The target is a thioredoxin domain-containing protein from Pseudomonas.

Target sequence: MGLANTVIDHPDEYWSLVNQHPLVFVLFVSEYCEACLGANKRFENIAANHTESVKSMVLDTRQTPKIEALGDIGTPTLMVYQNGKEAGKFLGIGFPEDQEEYLAGIFAHFVNGAPLPELPAYLLL

Starting minibinder sequence: MLERLYKLKDKSKELGKAIYSLKEVDGDPISIYVREGKKGELEVMLINYTYDVSKIFEVDENTMEEIYNFIGENKLKKIIDYIEKKLQ

Predicted structure:
């Protein structure tokens, strides 16, 4: 059993799913990503509380055909689409033990209008 | 290098959260998190987005070679140079 809960065979399928729903969350993971371990399950558990509002998917970058508009997308990455357009791009989601609170905050932001959570790290720009 | 990382660990304790940088190094987008673990240990998480690999290290004098094998001494030096400059 892999990390993904959704398998896309063609980039058109990705965009079809993104366009079918007003709010779509896509978590990209991969097998050699220690930061991804358990992230899929944390994401899925949170998403289960939002099924009326959010279409959610977990994709494995090694099982997903290249989607040109995304370029080389690394893992872990959370993409958020609203009405078919990119509304959020989250590169890295913290250490495993911080991910659940951070991801839940992102869901609350897009679903309920809560403030966007800060990454659970001191980001240097 | 190890002493520099321990200083960053101490800074992360002062800040109350991991120090995080995402930077392209020699063509590879690389992120690094540096923090103090629950037992006071130095923890480093490295993600190389080009190859979709990441690893979490409990770092001391015995494990520094593992980090160098994962990322390369030059790339790590460039990342730490950048972090130290931004923290000044």
């Amino acid at each position: 059993m892999g990390l993904a809960n959704t398998v896309i065979d063609h980039p058109d399928e990705y965009w079809s799913l993104v366009n079918q729903h007003p709010l779509v969350f896509v978590l990209f993971v991969s097998e050699y990503c220690e930061a991804c371990l358990g992230a899929n399950k944390r994401f899925e558990n949170i998403a289960a509380n939002h099924t009326e509002s959010v279409k959610s998917m977990v994709l494995d970058t090694r099982q997903t055909p290249k989607i040109e508009a995304l370029g080389d997308i690394g893992t872990p990455t959370l993409m958020v689409y609203q009405n078919g357009k990119e509304a959020g791009k989250f590169l890295g989601i913290g250490f495993p033990e911080d991910q659940e609170e951070y991801l839940a905050g992102i869901f609350a932001h897009f679903v309920n209008g809560a403030p966007l959570p800060e990454l659970p790290a001191y980001l240097l720009l | 290098m190890l002493e520099r990382l321990y200083k960053l660990k101490d800074k992360s304790k002062e800040l109350g959260k991991a120090i995080y940088s995402l930077k392209e190094v020699d063509g590879d987008p690389i992120s690094i998190y540096v923090r103090e673990g629950k037992k006071g240990e130095l923890e480093v998480m490295l993600i190389n987005y080009t190859y979709d690999v990441s690893k979490i290290f409990e770092v001391d004098e015995n494990t520094m070679e593992e980090i160098y094998n994962f990322i390369g001494e030059n790339k790590l030096k460039k990342i730490i140079d950048y972090i130290e400059k931004k923290l000044q």

All structures and outcomes here are computed predictions, not laboratory measurements.

K55R probably leaves the binder holding the target more tightly, according to the prediction. On binder strand 4, the old lysine and the new arginine both rest against target Glu34, so the local contacts do not explain the gain. Elsewhere, binder Ala18 moves its backbone hydrogen bond from target Tyr122 to Ala121. This variant becomes the parent sequence, on which further substitutions are made.

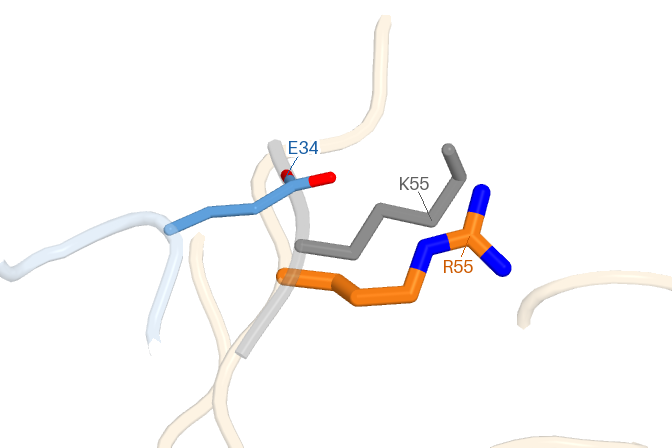
K55R beside target Glu34, with the old side chain in gray, the new one in orange and the target in blue. These views use one predicted model apiece and draw its polar contacts as dashes; the text counts only contacts that most of the models share.

Predicted binding after S31K and Y33W deteriorates sharply. Both positions lie on binder strand 2, where Ser31 only grazes target Leu91, while Tyr33 lies against target Gly94, Phe95 and Tyr122. The variant cannot be placed reliably on the target. The larger side chains may crowd the interface, but either could be responsible, and the parent sequence stays.

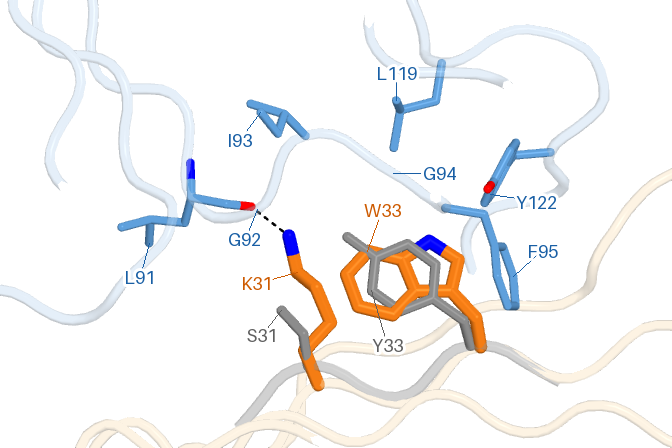
S31K and Y33W with target Leu91, Gly94, Phe95 and Tyr122.

In the Y49F variant, the binder's modelled hold on the target is weaker. This binder loop residue still touches target Gly74 and Leu91, but removing its hydroxyl removes the hydrogen bonds to the backbone of target Leu91 and Gly92. Those bonds seem to matter in this setting, and the parent sequence keeps its tyrosine.

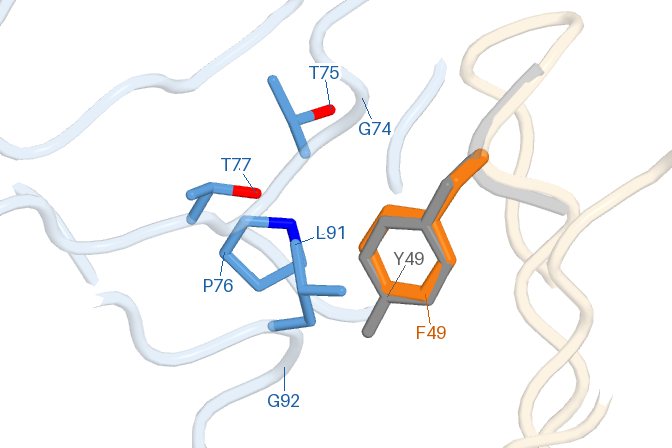
Y49F near target Gly74, Thr75, Leu91 and Gly92.

Once Y20S and T63S are in the sequence, affinity is expected to be much higher. On binder strand 1, Tyr20 reaches target Leu91, Leu119 and Leu124, and its backbone pairs with target Leu123 and Leu125. Ser20 pairs with target Tyr122 and Leu124 instead, while binder Tyr33 gains contact with target Leu119. The smaller side chain may let the target's C-terminal tail settle more comfortably. Binder position 63, on helix 2, has no lasting target contact before or after, although its effect is not tested separately. Both substitutions enter the parent sequence.

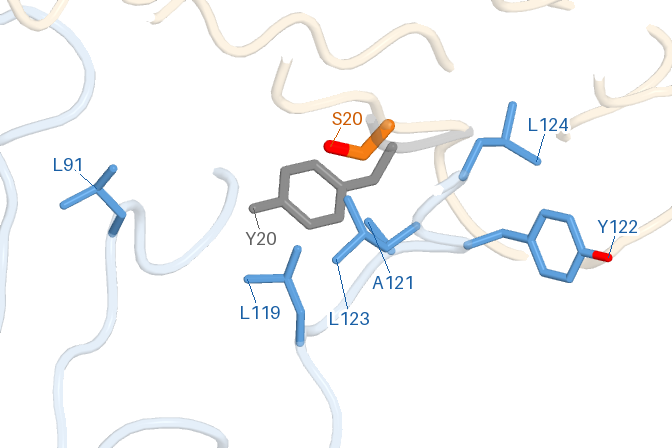
Y20S with target Leu91, Leu119, Tyr122, Leu123 and Leu124.

The computed effect of D28E with Y49F on binding is positive. Binder position 28, on strand 2, makes no persistent target contact with either side chain. Binder Phe49 gives up tyrosine's contacts with target Thr75 and Gly92, stays against Gly74 and Leu91, and gains a backbone hydrogen bond with Gly74. Since Y49F alone is unfavorable in the earlier parent sequence, the difference may come from D28E or from the intervening Y20S and T63S. The pair is carried forward.

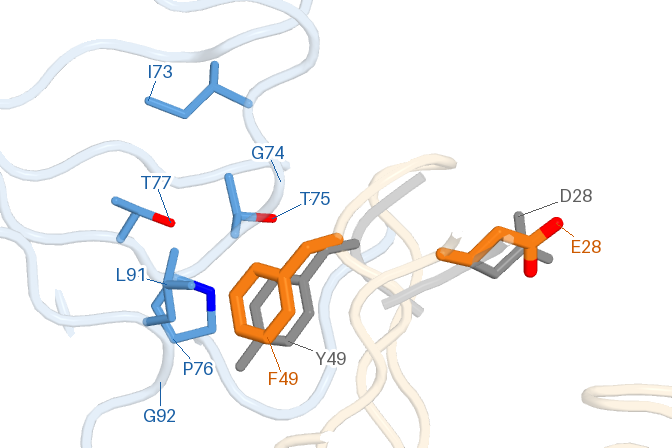
D28E and Y49F, with target Gly74, Thr75, Leu91 and Gly92.

The L22Y and D52E variant is one to drop, with far worse predicted binding. Binder position 22, on strand 1, touches target Leu91 either way. On binder strand 4, Asp52 hydrogen-bonds to target Ser30, Thr61 and Thr75 and sits against Gly74. Glu52 still reaches target Ser30 and Thr61 but loses Gly74 and Thr75. Glutamate's extra methylene may spoil a close polar fit, though L22Y could also contribute.

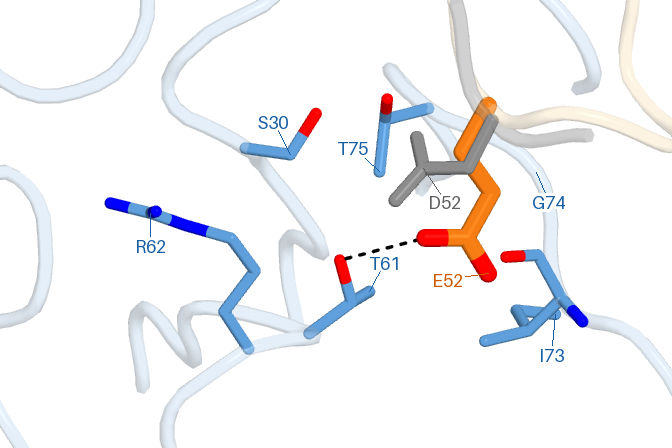
D52E among target Ser30, Thr61, Gly74 and Thr75.

S20V with V53S is predicted to leave the binder attached much less tightly. Binder Val20 preserves the backbone pairing with target Tyr122 and Leu124 and adds contact with Leu119 and Ala121. Binder position 53, on strand 4, only brushes target Tyr32 in either form, but its neighbor Ser54 loses a backbone hydrogen bond to that residue, and binder Ile56 leaves target Phe95. A disturbed strand 4 may outweigh the added packing. Neither substitution is kept.

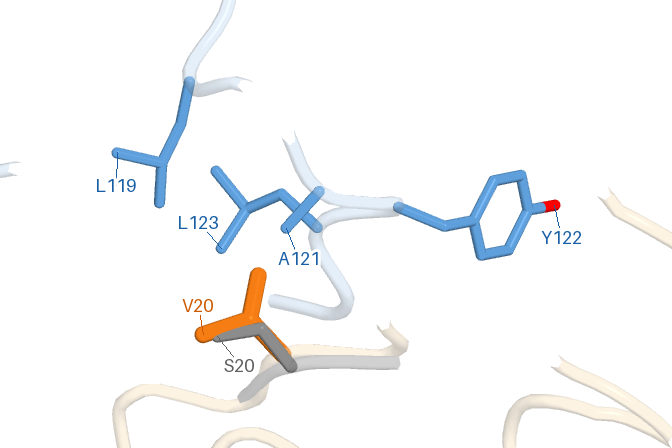
S20V beside target Leu119, Ala121, Tyr122 and Leu123.

After I83E, modelled binding falls steeply. Ile83, on binder helix 3, lies against target Leu124, whereas glutamate finds no stable partner. The binder shifts, and its Leu15, Lys17 and Ala18 lose contacts with target Tyr122. A charged side chain is probably a poor support for this hydrophobic tail, and isoleucine stays.

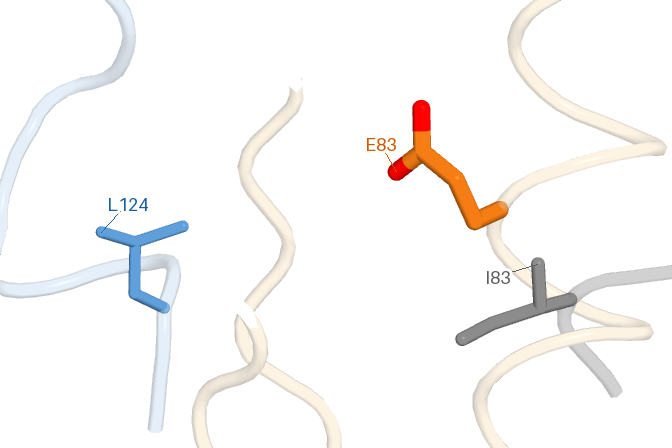
I83E and target Leu124.

In the R35I variant, the binder's predicted grip is far weaker. Arg35, on binder strand 2, both leans on target Phe95 and forms a salt bridge with target Glu97. Isoleucine preserves only the Phe95 contact, which suggests that the site rewards arginine's reach and positive charge as well as its packing. The parent sequence is unchanged.

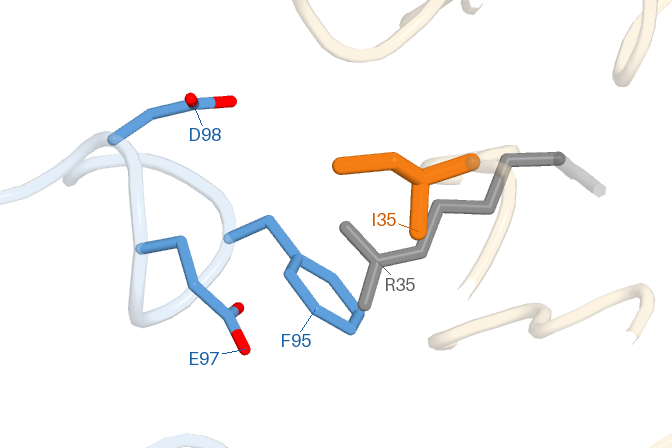
R35I near target Phe95, Glu97 and Asp98.

With S20G and I83V in place, expected affinity is much lower. Binder Gly20 retains the backbone pairing but loses serine's contact with target Leu123, and binder Val83 still touches target Leu124. Glycine may make strand 1 too flexible, and valine may fill the space less completely than isoleucine. The effects cannot be separated, and both substitutions are set aside.

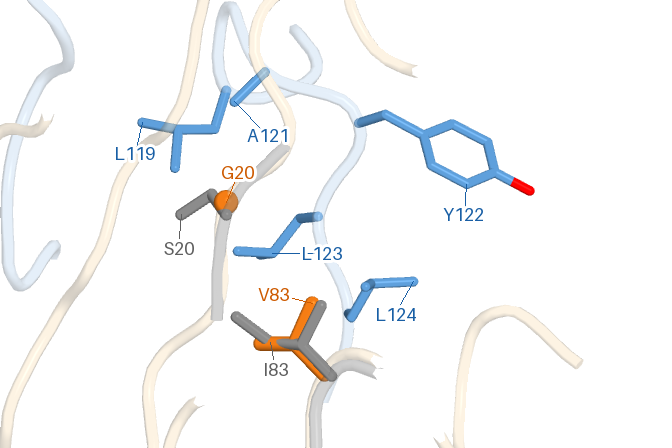
S20G and I83V with target Tyr122, Leu123 and Leu124.

The effect of S54G on predicted binding is strongly negative. On binder strand 4, glycine maintains the backbone pairing with target Tyr32 and Glu34. It lacks serine's contact with target Cys33 and the hydroxyl's hydrogen bonds to the backbone of target Glu34 and Ala35. This small polar side chain appears to anchor the strand at the start of a target helix, and it is retained.

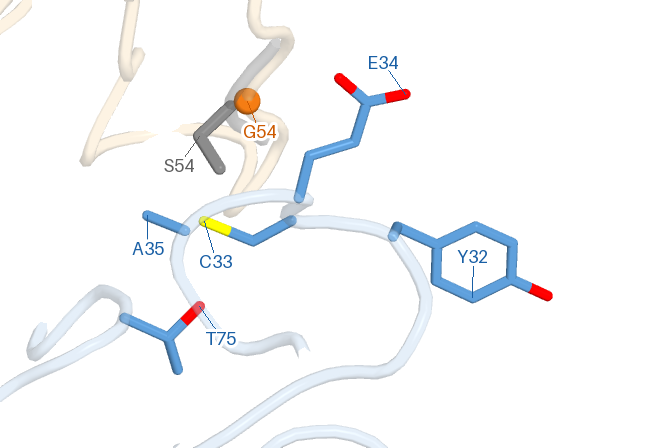
S54G beside target Tyr32, Cys33, Glu34 and Ala35.

The A18M variant is discarded, as it is computed to bind far worse. In the binder loop before strand 1, Ala18 touches target Phe95 and pairs with the backbone of Tyr122. Methionine touches more of the target, but its backbone bond moves to target Ala121, and binder Tyr33 loses its hydrogen bond to target Gly94. The extra bulk seems to displace neighboring contacts.

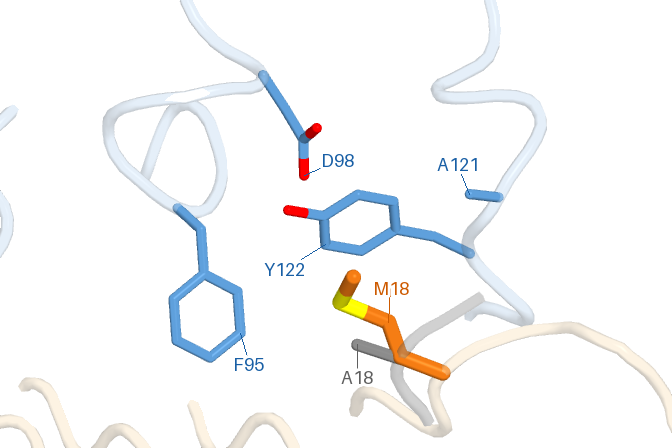
A18M with target Phe95, Asp98, Ala121 and Tyr122.

Y33R together with K86L probably leaves the binder much more loosely bound, as modelled. Binder Arg33 keeps target Phe95 and bonds to the backbone of Leu91, but gives up tyrosine's contacts with target Gly94, Leu119 and Ala121. On binder helix 3, Leu86 keeps target Leu124 and adds Leu125. Losing the aromatic ring is the likelier cause, although this pair cannot establish that. The parent sequence stands.

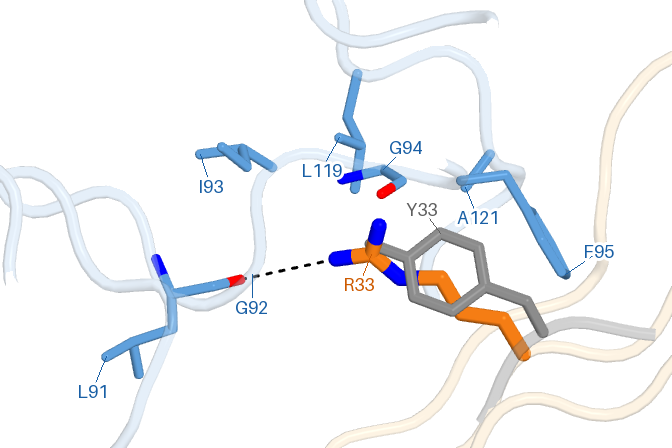
Y33R among target Leu91, Gly94, Phe95, Leu119 and Ala121.

Computed binding after Y33H declines greatly. Binder His33 touches only target Phe95, losing the hydrogen bond to Gly94 and the packing against Gly94, Leu119 and Ala121. This substitution isolates position 33, and it suggests that a smaller aromatic ring cannot replace tyrosine's surface and hydroxyl. Tyrosine remains.

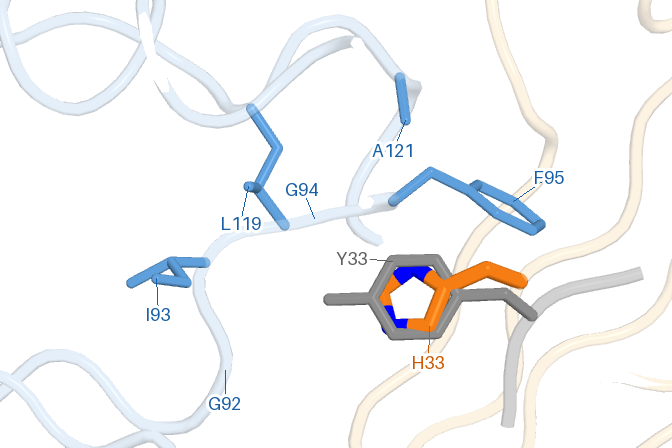
Y33H near target Gly94, Phe95, Leu119 and Ala121.

In the A18G variant, the binder's hold is predicted to be much weaker. Binder Gly18 loses target Phe95 and pairs with target Ala121 and Leu123 in place of Tyr122, while binder Ser20 pairs with target Leu123 and Leu125. The tail has slipped by a residue. Since methionine also alters this pairing, alanine's methyl group may be the size that holds the alignment, and alanine is kept.

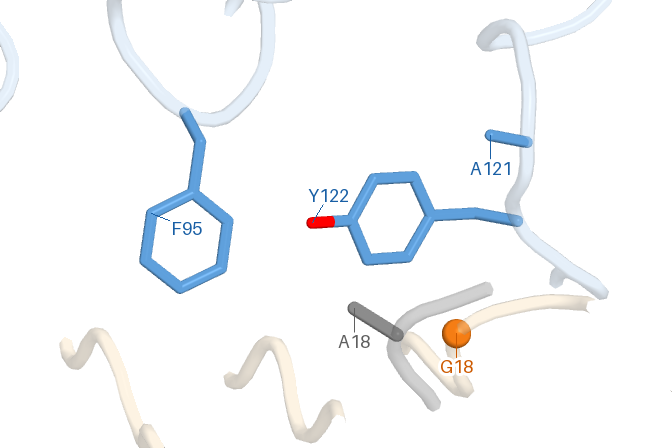
A18G beside target Phe95, Ala121 and Tyr122.

Once S20M and Y33V are introduced, modelled affinity is far lower. Binder Met20 pairs with target Leu123 and Leu125, the same alignment that Tyr20 has just before its replacement. Binder Val33 touches target Phe95 and Tyr122 but lacks the hydrogen bond to Gly94. Either the shifted tail or the missing tyrosine could account for the loss, and neither substitution is adopted.

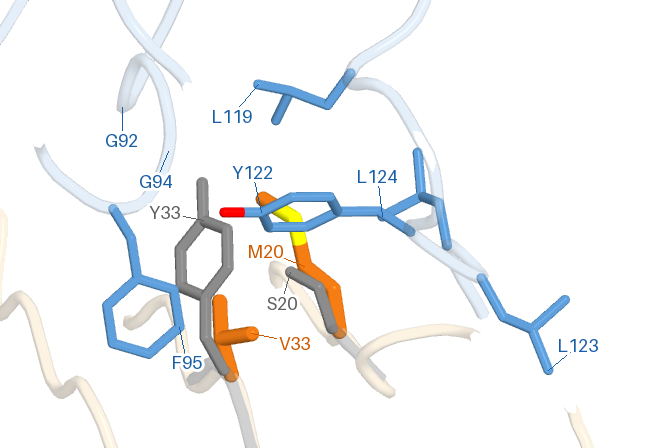
S20M and Y33V with target Gly94, Phe95, Leu119, Tyr122 and Leu124.

The predicted effect of L22A with K86L is strongly negative. Binder Ala22 only skims target Leu91, where leucine makes a steady contact, and binder position 86 moves from target Leu124 to Ala121. The binder shifts, and its Leu15 and Lys17 lose target Tyr122. Shortening Leu22 may remove a hydrophobic support, but K86L is never tested alone and may share the responsibility. The variant is rejected.

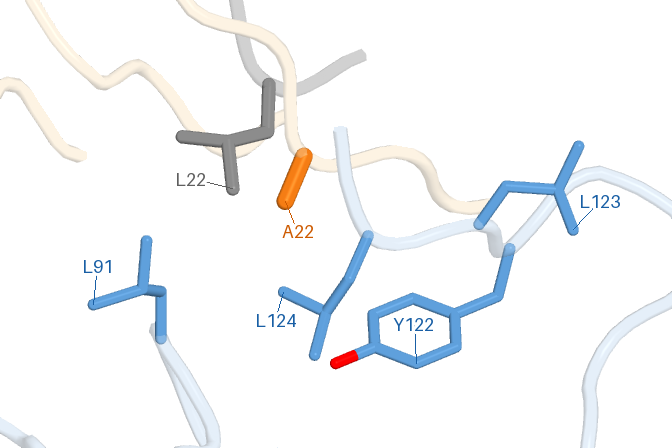
L22A near target Leu91, Tyr122, Leu123 and Leu124.

The best design overall carries Y20S, D28E, Y49F, K55R and T63S. It is predicted to bind far better than the starting design, and its interface is modelled with confidence.

Final sequence: MLERLYKLKDKSKELGKAISSLKEVDGEPISIYVREGKKGELEVMLINFTYDVSRIFEVDENSMEEIYNFIGENKLKKIIDYIEKKLQ

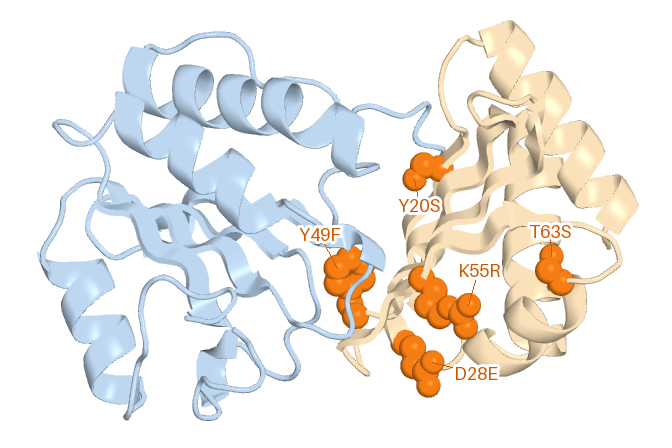
The whole final complex, with the target in pale blue, the binder in pale orange and the side chains that differ from the start as orange spheres.

The predictions favor a binder that pairs its backbone with both the target's tail, at Tyr122 and Leu124, and the target segment from Tyr32 to Glu34. Along the tail, they favor alanine at binder position 18 over glycine or methionine, and hydrophobic isoleucine at 83 over glutamate. Serine at binder position 20 and leucine at 22 also appear preferable, though that evidence comes from paired substitutions.

Around target Phe95, the preferred binder residues combine packing with a polar bond: Tyr33 reaches the backbone of target Gly94, and Arg35 pairs with target Glu97. On binder strand 4, short polar side chains are favored at Ser54 and, less certainly, Asp52, with arginine preferred at 55. Binder position 49 presents an aromatic ring to target Gly74 and Leu91, and the choice between tyrosine and phenylalanine appears to depend on the rest of the sequence.

The predictions argue against trimming small contacting side chains to glycine, adding bulk that shifts the target's tail, and giving up a well-placed hydrogen bond or salt bridge for packing alone.